# Swapping side chains on an antibody against a DUF5611 protein

The target is an archaeal DUF5611 domain-containing protein: MWDLMQEYDIRRGHHKNIEGDRLPELVREIFGKVNQMDDGFLETSFGALDMLRIKPQDKKVILVDTKMNPGVDEATAGDTIRKYNEFLQRATGFSAKERSKRIQKKAKEGAQ

The starting binder is an antibody Fv: VH: EVTLKESGPALVKPTQTLTLTCTFSGFSLDNVRVMLGWIRQPPGKALEWLANIIWNDGKVYNPSLKNRLTISKDTSKNQVVLTMTNMDPVDTATYYCARVYPGRDVVWGQGTMVTVSS VL: DIQMTQSPSSLSASVGDRVTITCLASEDISKYLAWYQQKPGKAPKLLIYAASTLQSGVPSRFSGSGSGTDYTLTISSLQPEDFATYYCQQLYSTRWTFGGGTKVEIK

Folding the sequences together gives this model.
């Protein structure tokens, strides 16, 4: 079981699209279900994601906590990636390629 | 065919930062079932895991070394990079990258020997 | 972290002997376990994955068994080329851990 916590940047001005009920509605739309947790995280599951937890940290960053099961079949694995990337693109305003480049840039800067 | 190859300096001075690159082919890291990581082995000693990275840029580090390690990937180049700061002679080892596909296989690179000496 | 306790740390054996090496995991790893053979100066070579599945090209004298926390590598009839160090690795966790190794030496 692969457990990870990540931070994703939100494109400037995009936080308005996830304020209030918009983020829970987006989670339900993409993953089919959502629970509001006492610690302020939204929680769901889908495909290879045995747990997906989501919380805006501020207007610039969203926190994403996952537990992944790599033992799923090929179709489930593919659908999980598509839904995860669709969610993050709509929530942050950045494509998967843009998010990866931003993470890579931060890693290089931190290593220097 | 799946291949991995480690590259980097063979000799590093104490306190310097080591940068190792794993160049891979024959698979994609855009797969929830795949993990790529780094392992080292000091001469005559057991294997020690260092760091892993997965498809969504999720990463984990050996807790005893986490303040010294940084892992990143560049999927456009089919590369994963490990940086290890403040090298010491005890860090002398062969460094490997490996691709794990749980329930199917594991493929290792040939390894690269890194000596830390004045 | 998941601890892997591998035993024995070394053994001496003769050609033709049956050799058994064990790995104990500190928690259930659901058969996400690999066995490796390593010779001096070489990268580890995968023998067994998913606890019991033989890698292509590996002789049938090698077998793996186990579930939950208890896993075993067996060499049914040791050959001269089998003198090496063997490692187990759990692949269940995001954080990999290895057994300490078993050196198999000629008697």
């Amino acid at each position: 079981m692969w457990d990870l916590m990540q931070e994703y940047d939100i494109r400037r001005g995009h936080h308005k699209n996830i304020e209030g009920d918009r983020l829970p509605e987006l989670v339900r739309e993409i993953f089919g279900k959502v629970n509001q947790m006492d610690d302020g995280f939204l929680e769901t599951s889908f495909g290879a994601l045995d747990m997906l937890r989501i919380k805006p940290q501020d207007k610039k960053v969203i926190l994403v906590d996952t537990k992944m099961n790599p033992g799923v079949d090929e179709a489930t694995a593919g659908d999980t990636i598509r839904k995860y990337n669709e969610f993050l693109q709509r929530a942050t305003g950045f494509s998967a390629k843009e998010r990866s480049k931003r993470i890579q840039k931060k890693a290089k800067e931190g290593a220097q | 065919e799946v291949t991995l190859k480690e590259s980097g300096p063979a000799l590093v001075k104490p306190t310097q930062t080591l940068t190792l690159t794993c160049t891979f082919s024959g698979f994609s890291l855009d797969n929830v079932r795949v993990m790529l990581g780094w392992i080292r082995q000091p001469p005559g000693k057991a294997l020690e895991w260092l760091a892993n990275i997965i498809w969504n840029d999720g990463k984990v580090y050996n807790p005893s070394l986490k303040n010294r390690l940084t892992i990143s990937k560049d999927t456009s180049k089919n590369q994963v990079v490990l940086t290890m700061t403040n090298m010491d002679p005890v860090d002398t080892a062969t460094y490997y990258c490996a691709r794990v596909y749980p329930g199917r296989d594991v493929v290792w690179g040939q390894g690269t020997m890194v000596t830390v000496s004045s | 972290d998941i601890q892997m306790t591998q035993s024995p740390s070394s053994l001496s054996a003769s050609v033709g002997d049956r050799v058994t090496i064990t790995c104990l995991a500190s928690e259930d790893i659901s058969k996400y376990l690999a066995w490796y053979q390593q010779k001096p100066g070489k990268a580890p070579k995968l023998l067994i994955y998913a606890a019991s599945t033989l890698q292509s090209g590996v002789p049938s004298r090698f077998s793996g068994s186990g579930s939950g926390t208890d896993y075993t590598l067996t060499i049914s009839s040791l050959q001269p080329e089998d003198f090496a160090t063997y490692y187990c690795q759990q692949l269940y966790s995001t954080r990999w851990t290895f057994g300490g190794g078993t050196k198999v030496e000629i008697k």

The site includes the target's N-terminal strand (W2 to Q6), a hydrophobic patch (M68, A77, I81 and Y84) beside the P70 loop, and a helix running through S100 and A111. Heavy-chain loops reach all three regions, with the framework also resting on the helix, while light-chain CDR-L3 meets the N-terminus. Numbering is sequential along each chain.

All structures here are models, and their effects on binding are computed rather than measured. Each variant is built on and compared with the reference, the best design so far.

## CDR-H2 between strand and helix

Problem: Does heavy-chain G58H make the antibody less effective at binding the target?

Solution: Yes, it is predicted to be less effective. Glycine only grazes target L4 and Q6. Histidine lies against both, reaches M5 and T66, and hydrogen-bonds to the L4 backbone. However, heavy-chain N56 loses its hydrogen bonds to target Q6, and light-chain Y92 loses its backbone bond to target M1. Those losses may outweigh the added packing.

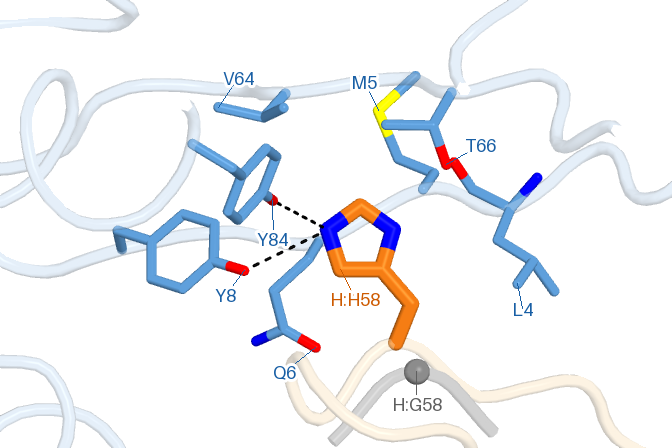
Heavy-chain G58H near target L4, M5, Q6 and T66, with the old side chain gray, the new one orange and target residues blue. Each close-up shows one of several predicted models, with close polar atoms joined by dashes; the text counts only contacts that most of the models share.

Problem: Is heavy-chain D57G better, worse or the same as the reference?

Solution: Far worse, by prediction. The aspartate hydrogen-bonds to target S100 and rests against S100 and I103. With glycine, the complex has no reliable modelled arrangement, possibly because this attachment to the helix is gone.

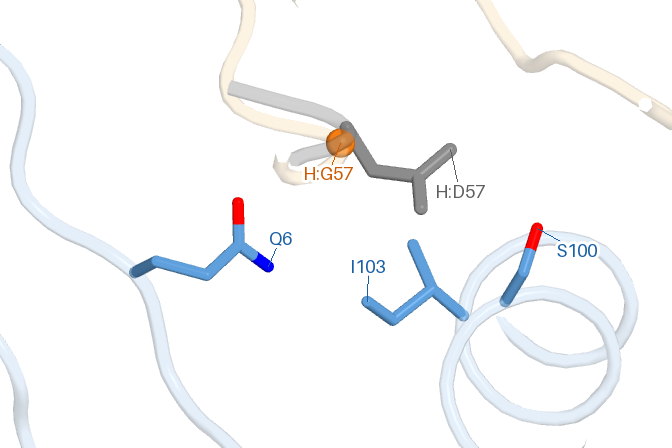
Heavy-chain D57G beside target Q6, S100 and I103.

## CDR-H1 at the P70 loop

Problem: Heavy-chain R33G: keep or toss?

Solution: Toss; predicted binding worsens sharply. Arginine forms a salt bridge with target E74, hydrogen-bonds to the V72 backbone and lies along P70 and A77. Glycine has no side chain to do this work, which may be why no convincing complex emerges.

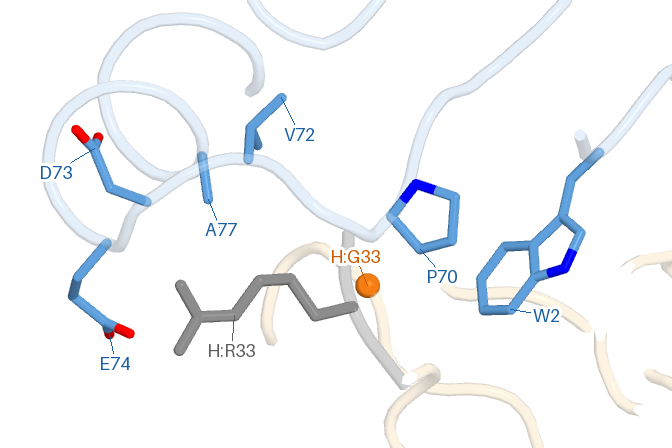
Heavy-chain R33G laid onto the reference pose, near target P70, V72, E74 and A77.

Problem: Does heavy-chain R33G/L36V weaken binding?

Solution: Yes, the prediction is much weaker. Heavy-chain L36 has no consistent target contact, and shortening it does not make up for the missing arginine. The antibody's placement is again uncertain.

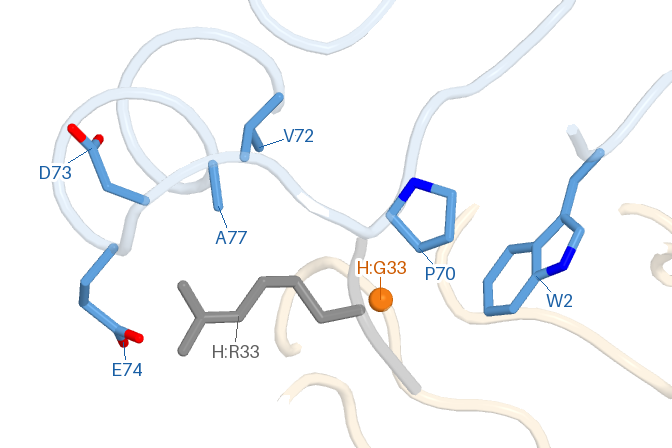
Heavy-chain R33G from the double variant, laid onto the reference pose near target P70, V72 and E74.

## CDR-H2 along the helix

Problem: How does heavy-chain D57L compare with the reference?

Solution: It is predicted to bind far worse. Leucine is roughly aspartate's size and might suit target I103, but its side chain cannot hydrogen-bond to S100. No dependable pose results, suggesting that bulk alone is not enough here.

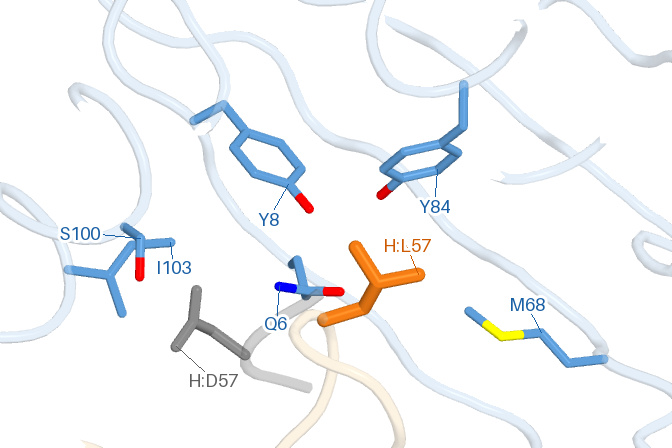
Heavy-chain D57L laid onto the reference pose, with target Q6, Y84, S100 and I103.

Problem: Heavy-chain K59M: keep or toss, binding-wise?

Solution: Keep; predicted binding improves greatly, and this becomes the reference. Lysine only brushes target L4 and I103, whereas methionine settles against A107. An uncharged, flexible side chain plausibly suits that small nonpolar surface.

CDR-H1 also adjusts. Heavy-chain N31 gains target I81, R82 and a hydrogen bond to N85, while heavy-chain V32 loosens from target A77 and I81, and heavy-chain R33 stops packing against target E74. The methionine contact may therefore be only part of the explanation.

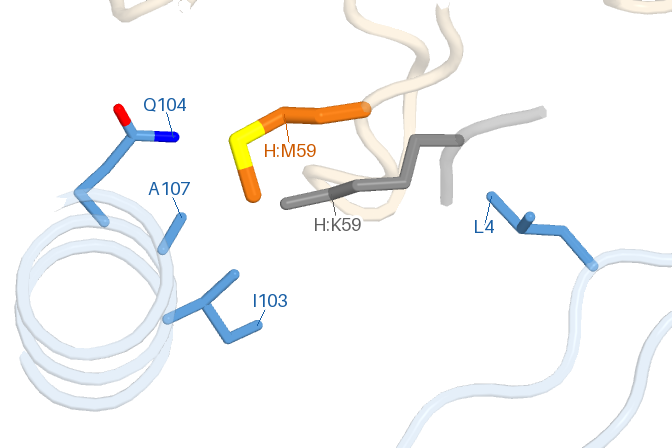
Heavy-chain K59M with target L4, I103, Q104 and A107.

## Around the hydrophobic patch

Problem: Does heavy-chain W55V/light-chain Y92F make the binder less effective?

Solution: Yes, far less effective in the prediction. Tryptophan spans target L49, T66, M68, I81 and Y84. Valine retains only M68 and I81, and the antibody shifts. Light-chain Y92 skims target M1, W2 and K67, while phenylalanine sits against M1. Losing the broad tryptophan ring is a likely cause, but the two swaps cannot be separated here.

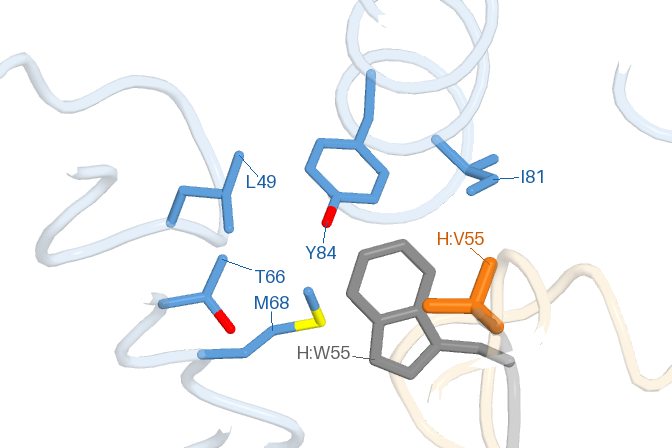
Heavy-chain W55V among target L49, T66, M68, I81 and Y84.

Problem: Is heavy-chain V32L better, worse or the same for binding?

Solution: Better, as computed, so it joins K59M in the reference. Valine makes only glancing contact with target E74 and I81. Leucine, one carbon longer, reaches A48, M68, A77, T80 and I81, and probably fills this mostly nonpolar patch more fully. Heavy-chain N56 also regains hydrogen bonds to target Q6 and Y84, although heavy-chain N31 gives up its recently acquired contacts.

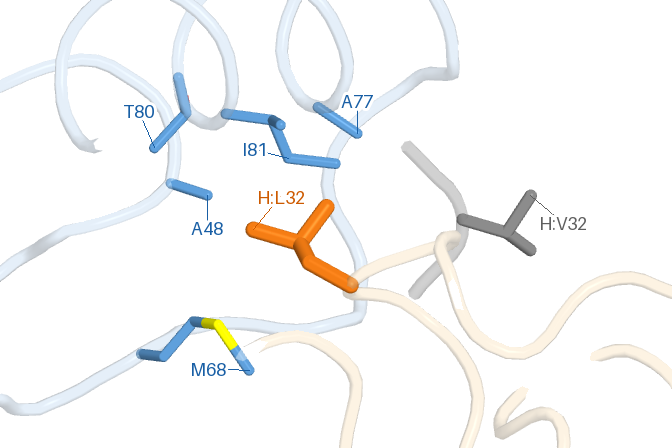
Heavy-chain V32L, with the old binder laid onto the new pose, among target A48, M68, A77, T80 and I81.

Problem: Should we keep or toss heavy-chain L32S?

Solution: Toss; expected binding falls steeply. Of leucine's contacts across the patch, serine retains just a faint touch on target I81. Heavy-chain N56 also loses the hydrogen bonds it had regained. Valine, leucine and serine together suggest that this position benefits from nonpolar reach.

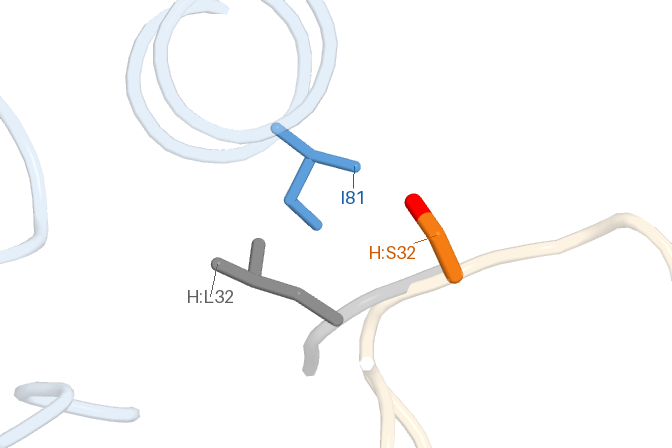
Heavy-chain L32S beside target I81, with the old binder laid onto the new pose.

Problem: Does heavy-chain V60M render the antibody less effective?

Solution: No, it is predicted to be about equally effective, and the reference stands. Both side chains merely graze target L4, so this position appears peripheral. Elsewhere, heavy-chain I54 gains contact with target W2, while light-chain L91 and T94 lose hydrogen bonds to target W2 and D3.

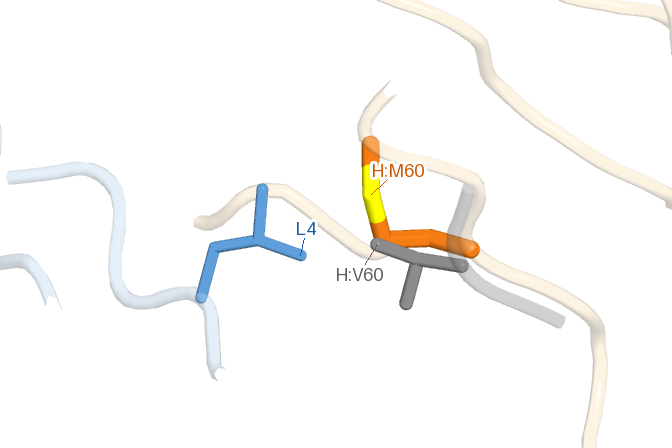
Heavy-chain V60M next to target L4.

Problem: Is heavy-chain W55M better than the reference, worse or the same?

Solution: Far worse, by prediction. Tryptophan covers target M68, I81 and Y84, whereas methionine meets W2, T66 and M68. The antibody moves, and heavy-chain N56 loses its hydrogen bonds to target Q6 and Y84. As with valine, being hydrophobic seems insufficient; the large flat ring may help set the binding orientation.

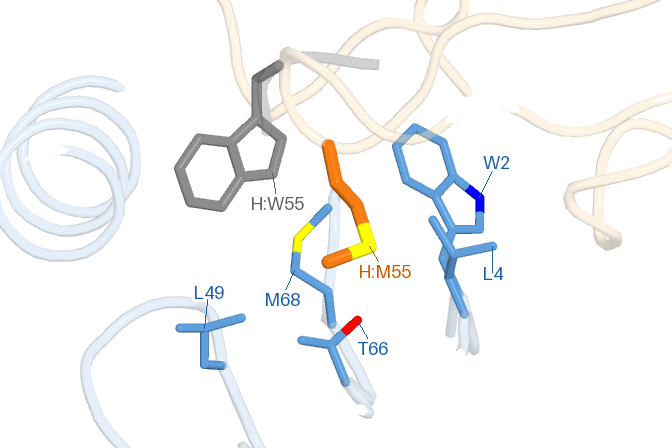
Heavy-chain W55M, with the old binder laid onto the new pose, near target W2, T66 and M68.

Problem: Heavy-chain L32W/R33V: keep or toss?

Solution: Toss; modelled binding worsens. Tryptophan leaves the patch that leucine occupies and leans on target E74, perhaps because it is too bulky to fit. Valine takes up part of the vacancy, meeting target W2, M68, A77 and I81, but lacks arginine's hydrogen bond to the V72 backbone. Either swap could be responsible.

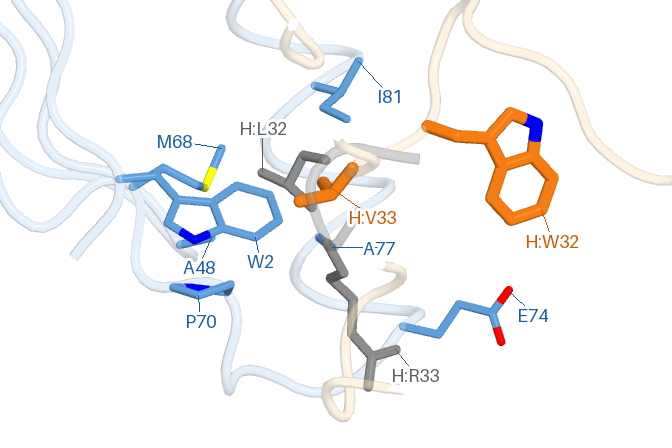
Heavy-chain L32W/R33V with target W2, M68, E74, A77 and I81.

## The polar contacts of CDR-H2

Problem: Does heavy-chain D57K reduce binding?

Solution: Yes, the predicted loss is large. In this reference, aspartate hydrogen-bonds to both target S100 and Q104. Lysine is longer and oppositely charged, and yields no trustworthy pose. Together with glycine and leucine, it points to a need for a short hydrogen-bond acceptor.

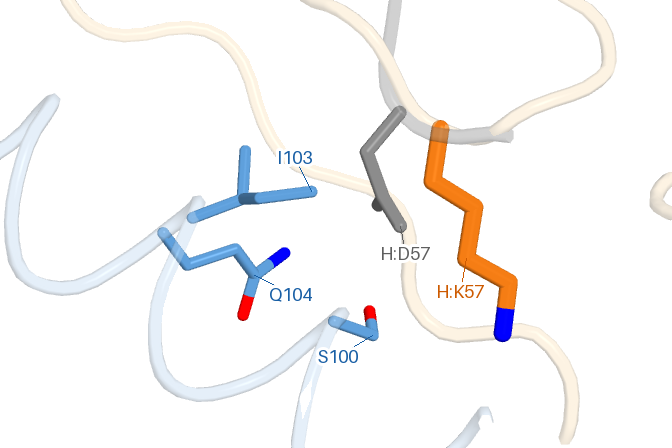
Heavy-chain D57K beside target S100, I103 and Q104.

Problem: Is heavy-chain N56Q/G58M better, worse or the same?

Solution: Worse, as modelled. Asparagine's side chain hydrogen-bonds to target Q6 and Y84. The longer glutamine bonds to N85 and R99 instead, though its backbone still holds Q6. Methionine rests on target L4, which glycine hardly reaches, and light-chain hydrogen bonds to target W2 and D3 disappear. The result echoes heavy-chain G58H, but neither swap is tested alone.

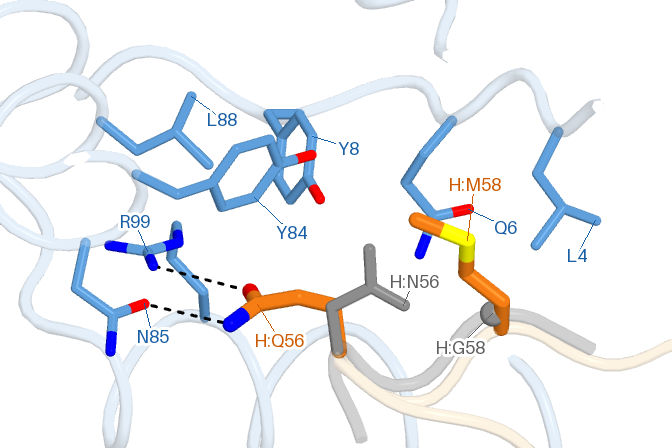
Heavy-chain N56Q/G58M with target L4, Q6, Y84, N85 and R99.

## CDR-H3 at target W2

Problem: Heavy-chain V100T/P102G: keep or toss?

Solution: Keep; predicted binding improves. Valine has no consistent target contact, whereas threonine sits against target W2. Proline lies against target W2 and P70, which glycine only skims, and heavy-chain N31 gains a hydrogen bond to target E74. A more flexible loop may let its neighbours settle better, but the credit belongs to the pair.

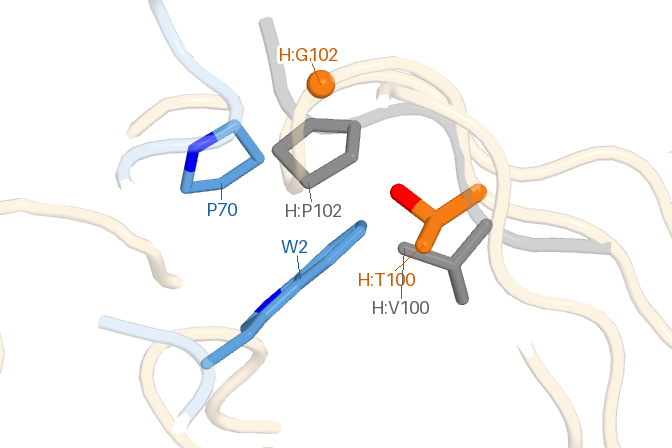
Heavy-chain V100T/P102G near target W2 and P70.

## The whole interface

The best design carries heavy-chain V32L/K59M/V100T/P102G. Its interface is modelled with confidence, and it is predicted to bind far better than the start.

Its sequence is: VH: EVTLKESGPALVKPTQTLTLTCTFSGFSLDNLRVMLGWIRQPPGKALEWLANIIWNDGMVYNPSLKNRLTISKDTSKNQVVLTMTNMDPVDTATYYCARTYGGRDVVWGQGTMVTVSS VL: DIQMTQSPSSLSASVGDRVTITCLASEDISKYLAWYQQKPGKAPKLLIYAASTLQSGVPSRFSGSGSGTDYTLTISSLQPEDFATYYCQQLYSTRWTFGGGTKVEIK

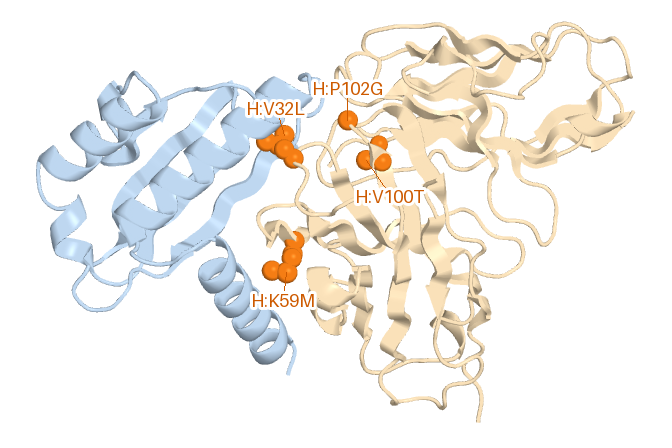
The final complex, with the target pale blue, the binder pale orange and side chains that differ from the start as orange spheres.

At the target's hydrophobic patch, the predictions favor a medium-sized aliphatic side chain at heavy-chain 32 and a broad aromatic one at 55, here leucine and tryptophan. Around that core they favor well-placed hydrogen bonds: heavy-chain R33 to the target's P70 loop, heavy-chain N56 to target Q6 and Y84, and heavy-chain D57 to target S100 and Q104.

They also prefer methionine to lysine at heavy-chain 59, facing target A107, and the heavy-chain T100/G102 pair near target W2. Light-chain L91, Y92 and T94 hold the target's N-terminus through hydrogen bonds.

The predictions argue against shrinking heavy-chain L32, R33 or W55, replacing D57, or adding bulk at G58. Added contacts offer little here when they come at the cost of existing hydrogen bonds.